# Changing a nanobody at the helical face of RelG

The binder covers a mostly helical surface of the toxin RelG from Methanomicrobiales, where nonpolar side chains lie among arginines and a tyrosine joins from a strand.

Target sequence: MTYTVTYTARARRDLQNLPPEAARRIIRSVAGIRENPYRHVRKLAGFSRTPVYRLRVGQYRVVLTIEDERLLILVLEAGHRSSIYR

The starting binder, a 124-residue nanobody: QVQLVESVGGLVQPGDSLRLSCAASGPTFSSYDMAWFRQVPGKEREFVSHISPGGSTNYADSVEGRFTISRDSAKRTVYLQMNTLAPEDTAAYYCAAALKLDPDDPGGLLLISWGQGTLVTVSS

Backbone model:
Amino acid sequence: MTYTVTYTARARRDLQNLPPEAARRIIRSVAGIRENPYRHVRKLAGFSRTPVYRLRVGQYRVVLTIEDERLLILVLEAGHRSSIYR
Amino acid sequence: QVQLVESVGGLVQPGDSLRLSCAASGPTFSSYDMAWFRQVPGKEREFVSHISPGGSTNYADSVEGRFTISRDSAKRTVYLQMNTLAPEDTAAYYCAAALKLDPDDPGGLLLISWGQGTLVTVSS
């Protein structure tokens, strides 16, 4: 089973504002988890309705949701670990 | 940020060839997907061609077989070789820097930066 990846408007802007090497690594890393997303991410605390996950890509972090019924990975944000970690 | 400057276009006759170039500023050229778009006045900008950092290429059906995109990382330049030009190819041509969001889908480009455009006119 392979998940489809979609990027929010926020995530697209985040990628546009990153160095292109970093943005490319993030895009490739997110594509790389499509077969087994739960094996590669950590669940973030503090989200009660819809679980939110974090994928680590070097010094960068990707915040995403996973919708199993739709086989959908939705990327919400991406950025340097200092700007994403809350 | 990458800035893009297209070469001067031209006025040519049907059947002629023309090569456009696009010079990129900054050290990050080799990391971008590069593309050409064109726009006829009054119409939406349409995709012409794309080349990945690794050299993979894609073309719009209307130009495949006649146009060739290439890139030179040392010169930080992308080219569009346009052969067998027809009046329908008359347009403003724009160079673009992009990121390919889906490595498995040839159409998923996130546009980062655009050149100013250059006019190519093929006489009727």
């Amino acid at each position: 089973m392979t998940y489809t990846v979609t990027y929010t408007a926020r995530a697209r802007r985040d990628l546009q504002n990153l160095p292109p090497e970093a943005a490319r690594r993030i895009i490739r890393s997110v594509a790389g988890i499509r077969e087994n997303p739960y094996r590669h991410v950590r669940k973030l605390a503090g989200f009660s309705r819809t679980p939110v996950y974090r994928l680590r890509v070097g010094q960068y972090r990707v915040v995403l949701t996973i919708e199993d019924e739709r086989l959908l990975i939705l990327v919400l944000e991406a950025g340097h670990r200092s700007s994403i970690y809350r | 940020q990458v800035q893009l400057v297209e070469s001067v276009g031209g006025l040519v006759q049907p059947g002629d060839s023309l090569r456009l170039s696009c010079a990129a500023s900054g050290p990050t050229f080799s990391s971008y997907d590069m593309a050409w778009f064109r726009q006829v006045p009054g119409k939406e900008r349409e995709f012409v061609s794309h080349i990945s950092p690794g050299g993979s290429t894609n073309y719009a059906d209307s130009v495949e077989g006649r146009f060739t995109i290439s890139r030179d990382s040392a010169k930080r330049t992308v080219y569009l070789q346009m052969n067998t030009l027809a009046p329908e190819d008359t347009a403003a041509y724009y160079c673009a820097a992009a990121l390919k969001l889906d490595p498995d889908d040839p159409g998923g480009l996130l546009l980062i930066s655009w050149g100013q455009g250059t006019l190519v006119t093929v006489s009727s």

Numbering runs sequentially along each chain, without an antibody scheme. The binder's CDR1 rests on target P20 and E21, and CDR2 meets R24. CDR3 runs from Y7 and I27 to R12 and Q16, also reaching A31 and R34. All structures here are computed, and every binding outcome is a model's prediction rather than a measurement. Each variant is built on the best design so far, called the reference, and changes always refer to the binder.

## 1. S31V and D104H

With S31V and D104H, the binder is predicted to outperform the starting design. V31 in CDR1 keeps serine's contacts with target P20 and E21, offering a greasier surface that may suit the proline ring. H104 in CDR3 gives up aspartate's salt bridge and only grazes target R34. Elsewhere, binder L99 gains target I27 and binder L110 gains L15, while binder P53 loosens from R24. Neither change can be credited alone, and both enter the reference.

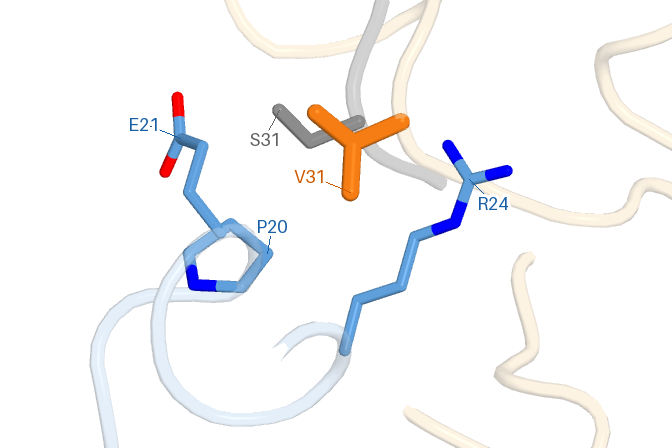
S31V beside target P20, E21 and R24, with the old side chain gray, the new one orange and target residues blue. Only one of the repeated predictions is pictured each time, with dashes for its possible hydrogen bonds; the description keeps to bonds found in a majority of the models.

## 2. V31I and L101V

All told, the V31I and L101V variant is expected to bind far more weakly. The model cannot place it reliably. In the reference, V31 meets target P20 and E21, and L101 in CDR3 lies against Y7 and I27. A shorter valine may not span that hydrophobic pair, though the larger I31 could also matter.

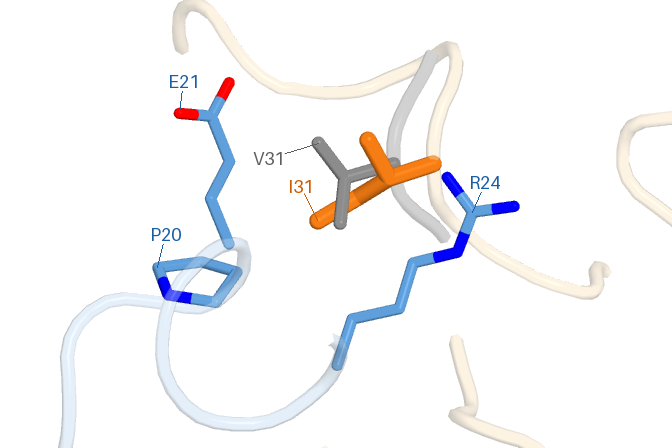
V31I with target P20, E21 and R24.

## 3. S30G and L101I

The predicted verdict on S30G with L101I is reduced binding. G30 in CDR1 just brushes target R24, where serine had no lasting contact. I101 retains target Y7 and I27, so the contacts do not explain the decline. Isoleucine's earlier branch point or glycine's flexibility might.

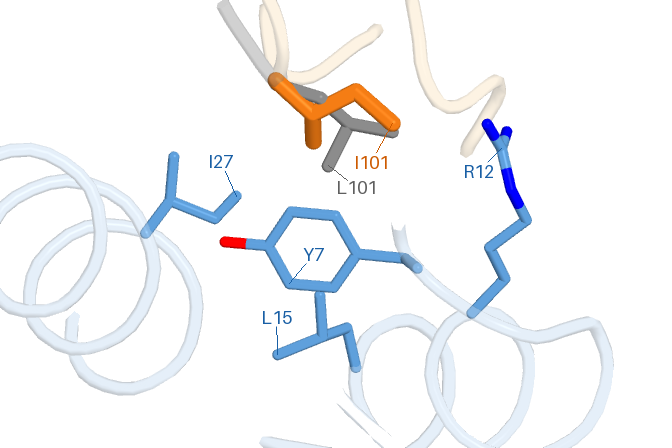
L101I with target Y7, R12, L15 and I27.

## 4. L110S and L111F

For the binder carrying L110S and L111F in CDR3, modelled association is strongly disfavored relative to the reference. No dependable pose emerges. L110 normally covers target R12, L15 and Q16, and serine would remove most of that nonpolar surface. L111 hydrogen-bonds to Q16 through backbone, a link that a bulky ring could disturb indirectly.

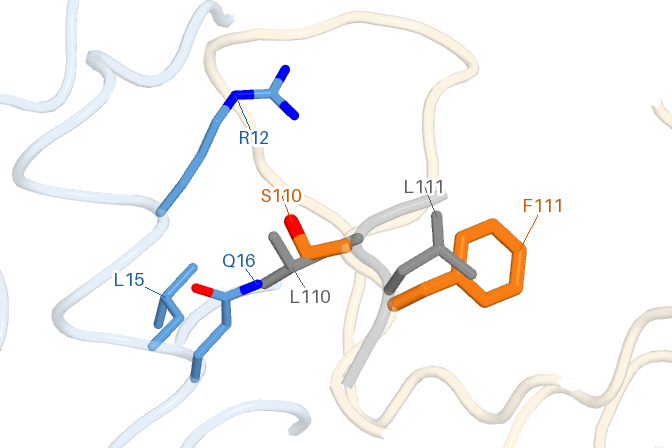
L110S and L111F laid onto the earlier pose, with target R12, L15 and Q16.

## 5. L101I and L109F

The L101I and L109F variant shows greatly reduced predicted binding. Its position on the target is uncertain. Since L101I kept its contacts in variant 3, suspicion falls on F109 or the combination. L109 in CDR3 hardly reaches target R12, so a ring there may upset the loop itself.

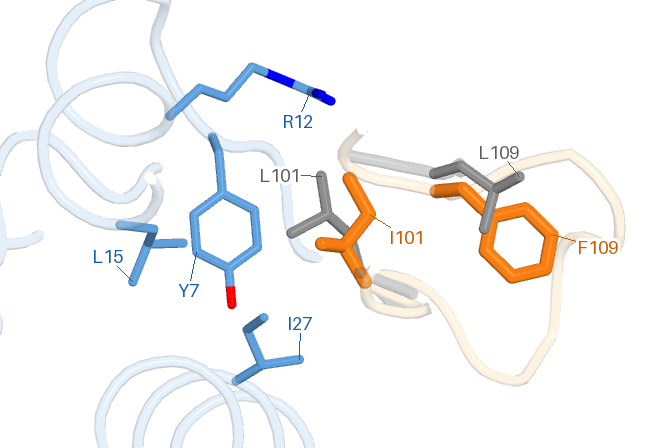
L101I and L109F with target Y7, R12, L15 and I27.

## 6. T28V and L99I

Given T28V and L99I, the binder underperforms the reference in the model. V28 in CDR1 sits on target P20 as threonine did, minus the hydroxyl. I99 in CDR3 adds P20 and R24 to leucine's contact with I27. Touching more residues need not mean fitting better, and the cause remains unclear.

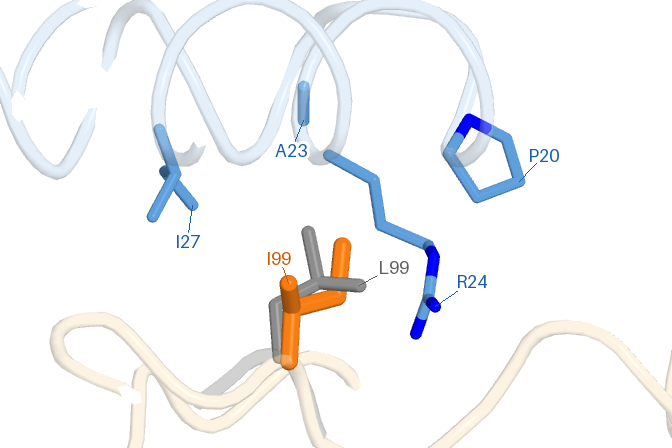
L99I with target P20, A23, R24 and I27.

## 7. T28R and I112Q

Overall, T28R with I112Q is predicted to bind much more weakly. The complex has no trustworthy arrangement. T28 had rested on target P20, and I112 in CDR3 on Q16. Both replacements are longer and more polar, plausibly poor substitutes for compact packing groups.

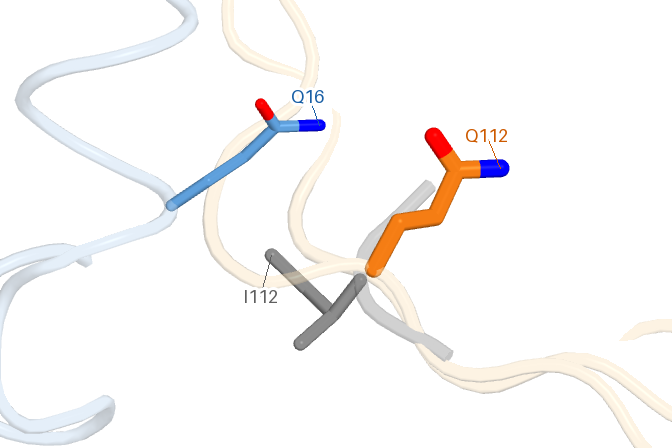
I112Q laid onto the earlier pose, with target Q16.

## 8. L99F and L109A

For L99F with L109A, the computed verdict is weaker binding. F99 extends leucine's contact with target I27 to P20, A23 and R24, and binder P53 regains R24. A109 remains marginal to target R12, but binder I112 loses Q16. Trimming residue 109 may relax that stretch of CDR3 and outweigh any benefit from the ring.

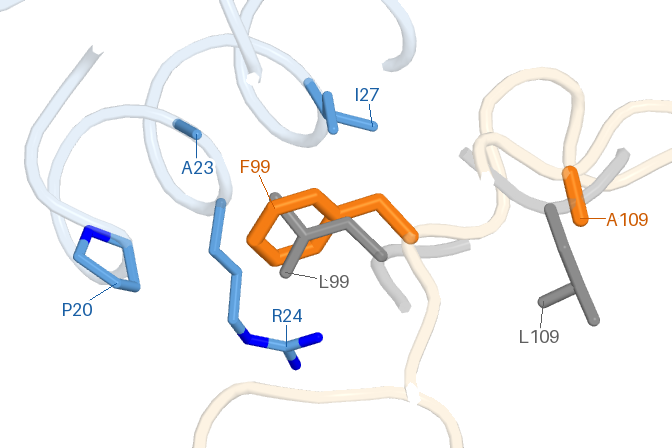
L99F and L109A with target P20, A23, R24 and I27.

## 9. K100E and L101F

With K100E and L101F, predicted association is much less favorable than for the reference. No convincing pose is found. K100 in CDR3 only skims target I27, whereas L101 fits against Y7 and I27. Phenylalanine may be too large there, though the neighboring charge reversal cannot be excluded.

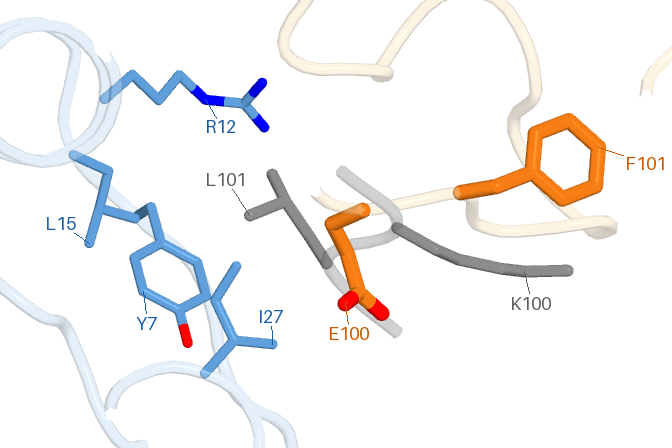
L101F and K100E laid onto the earlier pose, with target Y7, R12, L15 and I27.

## 10. P53D and L110D

The P53D and L110D variant shows a steep fall in expected binding. The model does not settle on a pose. Aspartates might seem suited to target R24, near binder P53 in CDR2, and to R12, beside binder L110. But L110 also covers target L15, and burying a carboxylate there would probably be costly.

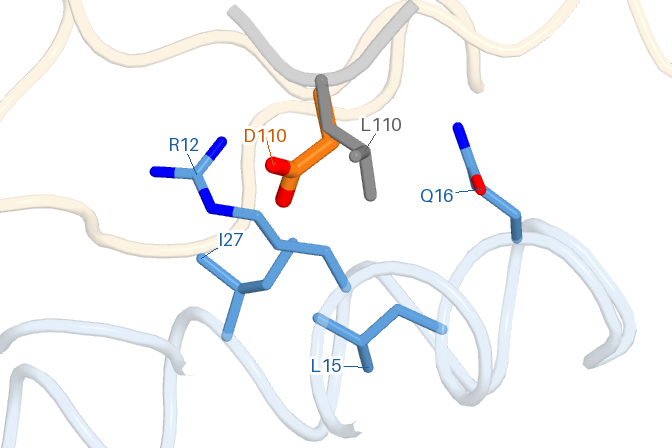
L110D laid onto the earlier pose, with target R12, L15, Q16 and I27.

## 11. P53N and L110F

Carrying P53N and L110F, the binder is predicted to fall far short of the reference. Its placement is again unreliable. Phenylalanine preserves hydrophobicity, so the site formed by target R12, L15 and Q16 may also demand leucine's shape. P53 has little contact with R24, but losing its rigidity could contribute.

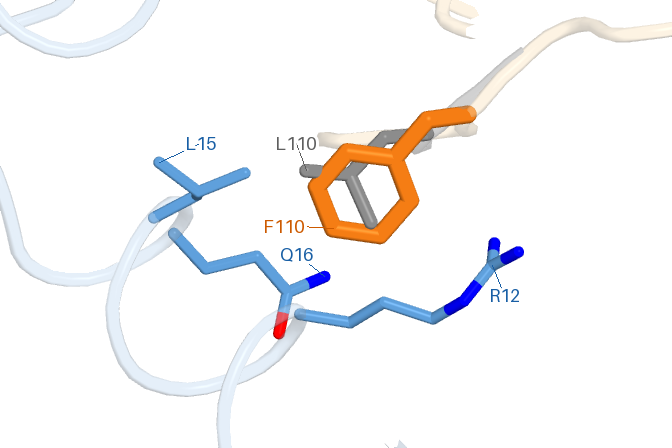
L110F with target R12, L15 and Q16.

## 12. Y32H and L101F

Taken together, Y32H and L101F are expected to weaken binding sharply. No credible pose results. Histidine offers a smaller, more polar ring where Y32 in CDR1 lay against target P20. L101F has now accompanied two different partners in large losses, which suggests crowding at target Y7 and I27.

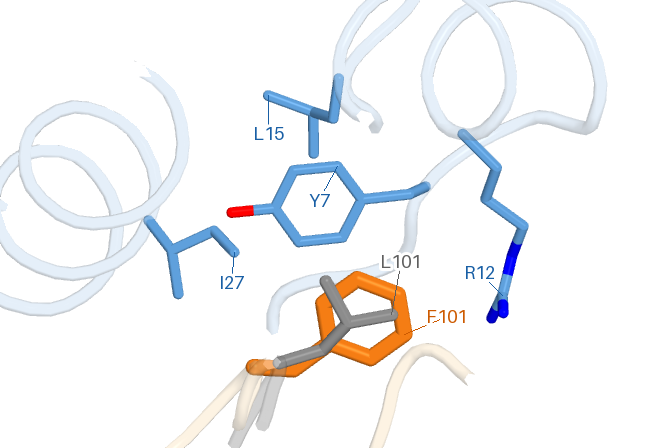
L101F with target Y7, R12, L15 and I27.

## 13. S30D and P53Y

The model's verdict on S30D with P53Y is reduced binding. Y53 lies along target R24, which proline scarcely reached, and hydrogen-bonds to R24 and R28. Binder H104 gains a hydrogen bond to R34, while D30, like serine, finds no stable partner. These contacts do not account for the loss, though the added charge in CDR1 might.

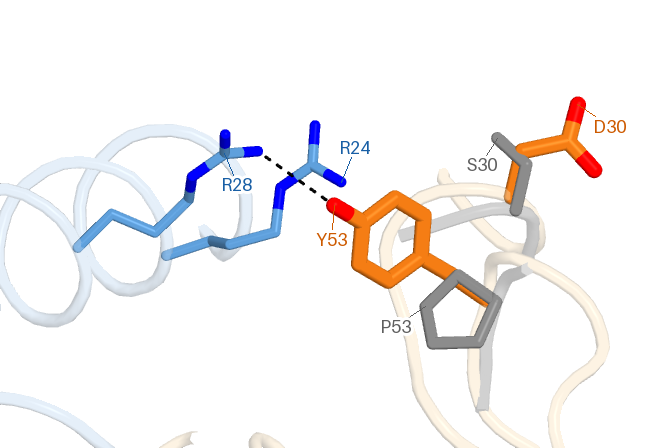
P53Y and S30D with target R24 and R28.

## 14. L109T and L111K

For the binder with L109T and L111K, computed association is heavily disfavored. It cannot be positioned with confidence. L109 had little contact with target R12, and L111 had a backbone hydrogen bond to Q16. These leucines may support the loop's shape in a way that polar side chains cannot.

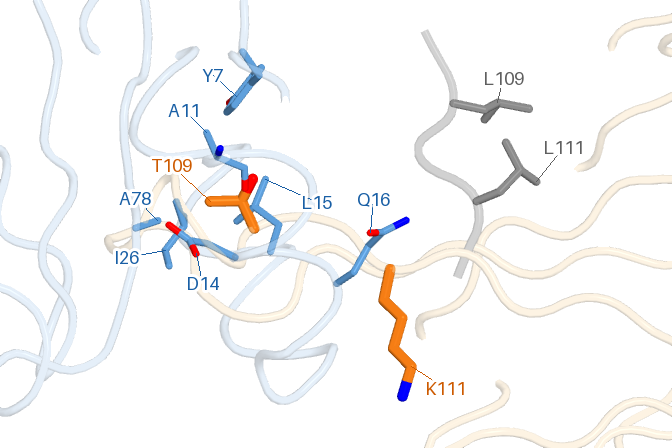
L111K and L109T laid onto the earlier pose, with target Y7, A11, D14, L15, Q16, I26 and A78.

## 15. L101I and L109Y

The L101I and L109Y variant shows much poorer predicted binding. As in variant 5, the pose is doubtful. Reshaping the contact with target Y7 and I27 while adding a ring near R12 seems poorly tolerated, with or without a hydroxyl on that ring.

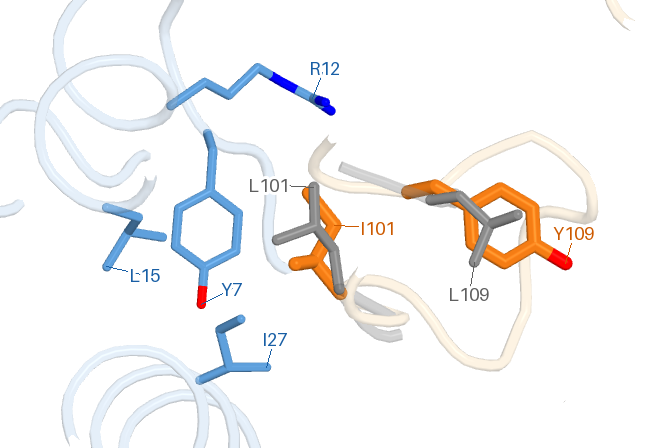
L101I and L109Y with target Y7, R12, L15 and I27.

## 16. L99F and K100T

With L99F and K100T, the binder outperforms the reference in the prediction. F99 again spreads from target I27 across P20, A23 and R24, a largely nonpolar patch suited to a flat ring. T100 stays peripheral to I27 but removes a positive charge near an arginine-rich surface. Binder P53 regains R24, and binder H104 hydrogen-bonds to R34.

Unlike variant 8, this one keeps binder L109 and the contact between I112 and target Q16. The difference could come from sparing L109, adding T100, or both. L99F and K100T join the reference.

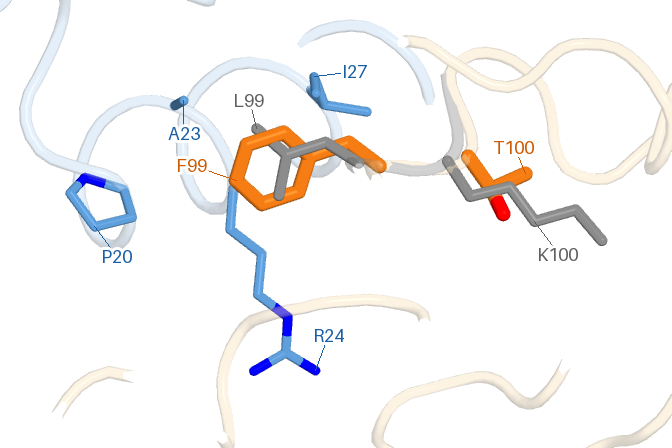
L99F and K100T with target P20, A23, R24 and I27.

## 17. V31F and P53Y

All told, the V31F and P53Y variant is predicted to bind more strongly. V31 had by now been touching target P20, E21 and R24. F31 keeps the first two and makes a backbone hydrogen bond to R24. Y53 takes over proline's packing on R24, and binder D33 gains a salt bridge to it, while H104 loses its bond to R34.

The gain may come from surrounding R24 with complementary groups. P53Y was part of a loss in variant 13, so its partners or background appear to matter. Both changes are carried forward.

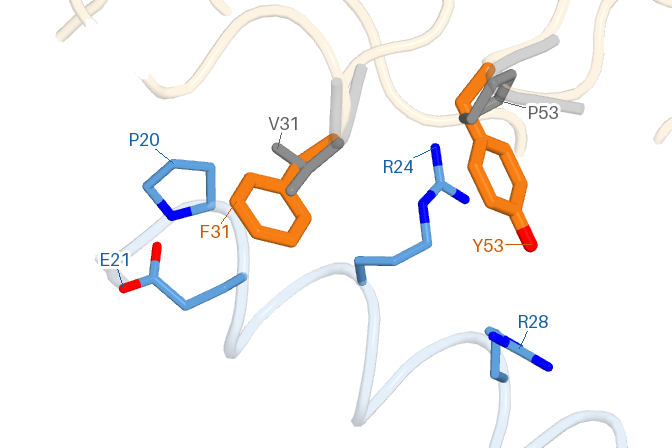
V31F and P53Y with target P20, E21, R24 and R28.

## 18. F31R and L101F

The predicted verdict on F31R with L101F is greatly reduced binding. No reliable pose survives. Arginine might pair with target E21, but it replaces the ring on P20 and brings positive charge near R24. L101, now touching target Y7, R12 and I27, again takes on bulk that it may have no room for.

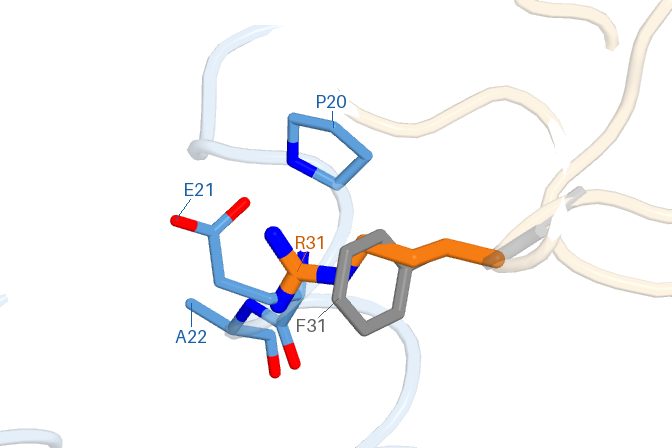
F31R laid onto the earlier pose, with target P20, E21 and A22.

## What this surface asks of a binder

The best design overall is variant 17, which differs from the start by S31F, P53Y, L99F, K100T and D104H. Its modelled interface is confident, and its predicted binding is far better than the starting design's.

Final sequence: QVQLVESVGGLVQPGDSLRLSCAASGPTFSFYDMAWFRQVPGKEREFVSHISYGGSTNYADSVEGRFTISRDSAKRTVYLQMNTLAPEDTAAYYCAAAFTLDPHDPGGLLLISWGQGTLVTVSS

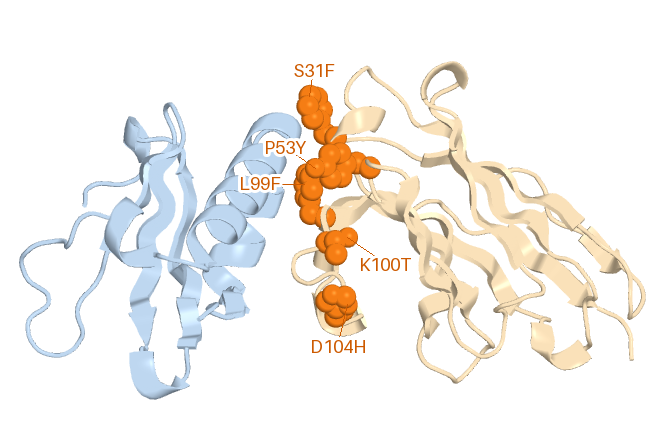
The whole final complex, with the target pale blue, the binder pale orange and side chains that differ from the start as orange spheres.

The predictions favor aromatic residues at binder positions 31, 32, 53 and 99, covering the target helix around P20 and R24. Compact T28 adds packing on P20, and acidic D33 pairs with R24. In CDR3 they favor leucine at 101, against target Y7, R12 and I27, and at 110, against R12, L15 and Q16. Binder I112 packs on Q16, and backbone hydrogen bonds tie binder G107 to R12 and L111 to Q16. A bond to target R34 appears dispensable.

Changes always came in pairs, so individual preferences remain inferences. Still, the predictions argue against resizing or rebranching binder L101, replacing L110, or disturbing L109 and L111, whose side chains may shape the loop. They also give no support to adding charges simply because an opposite charge lies nearby.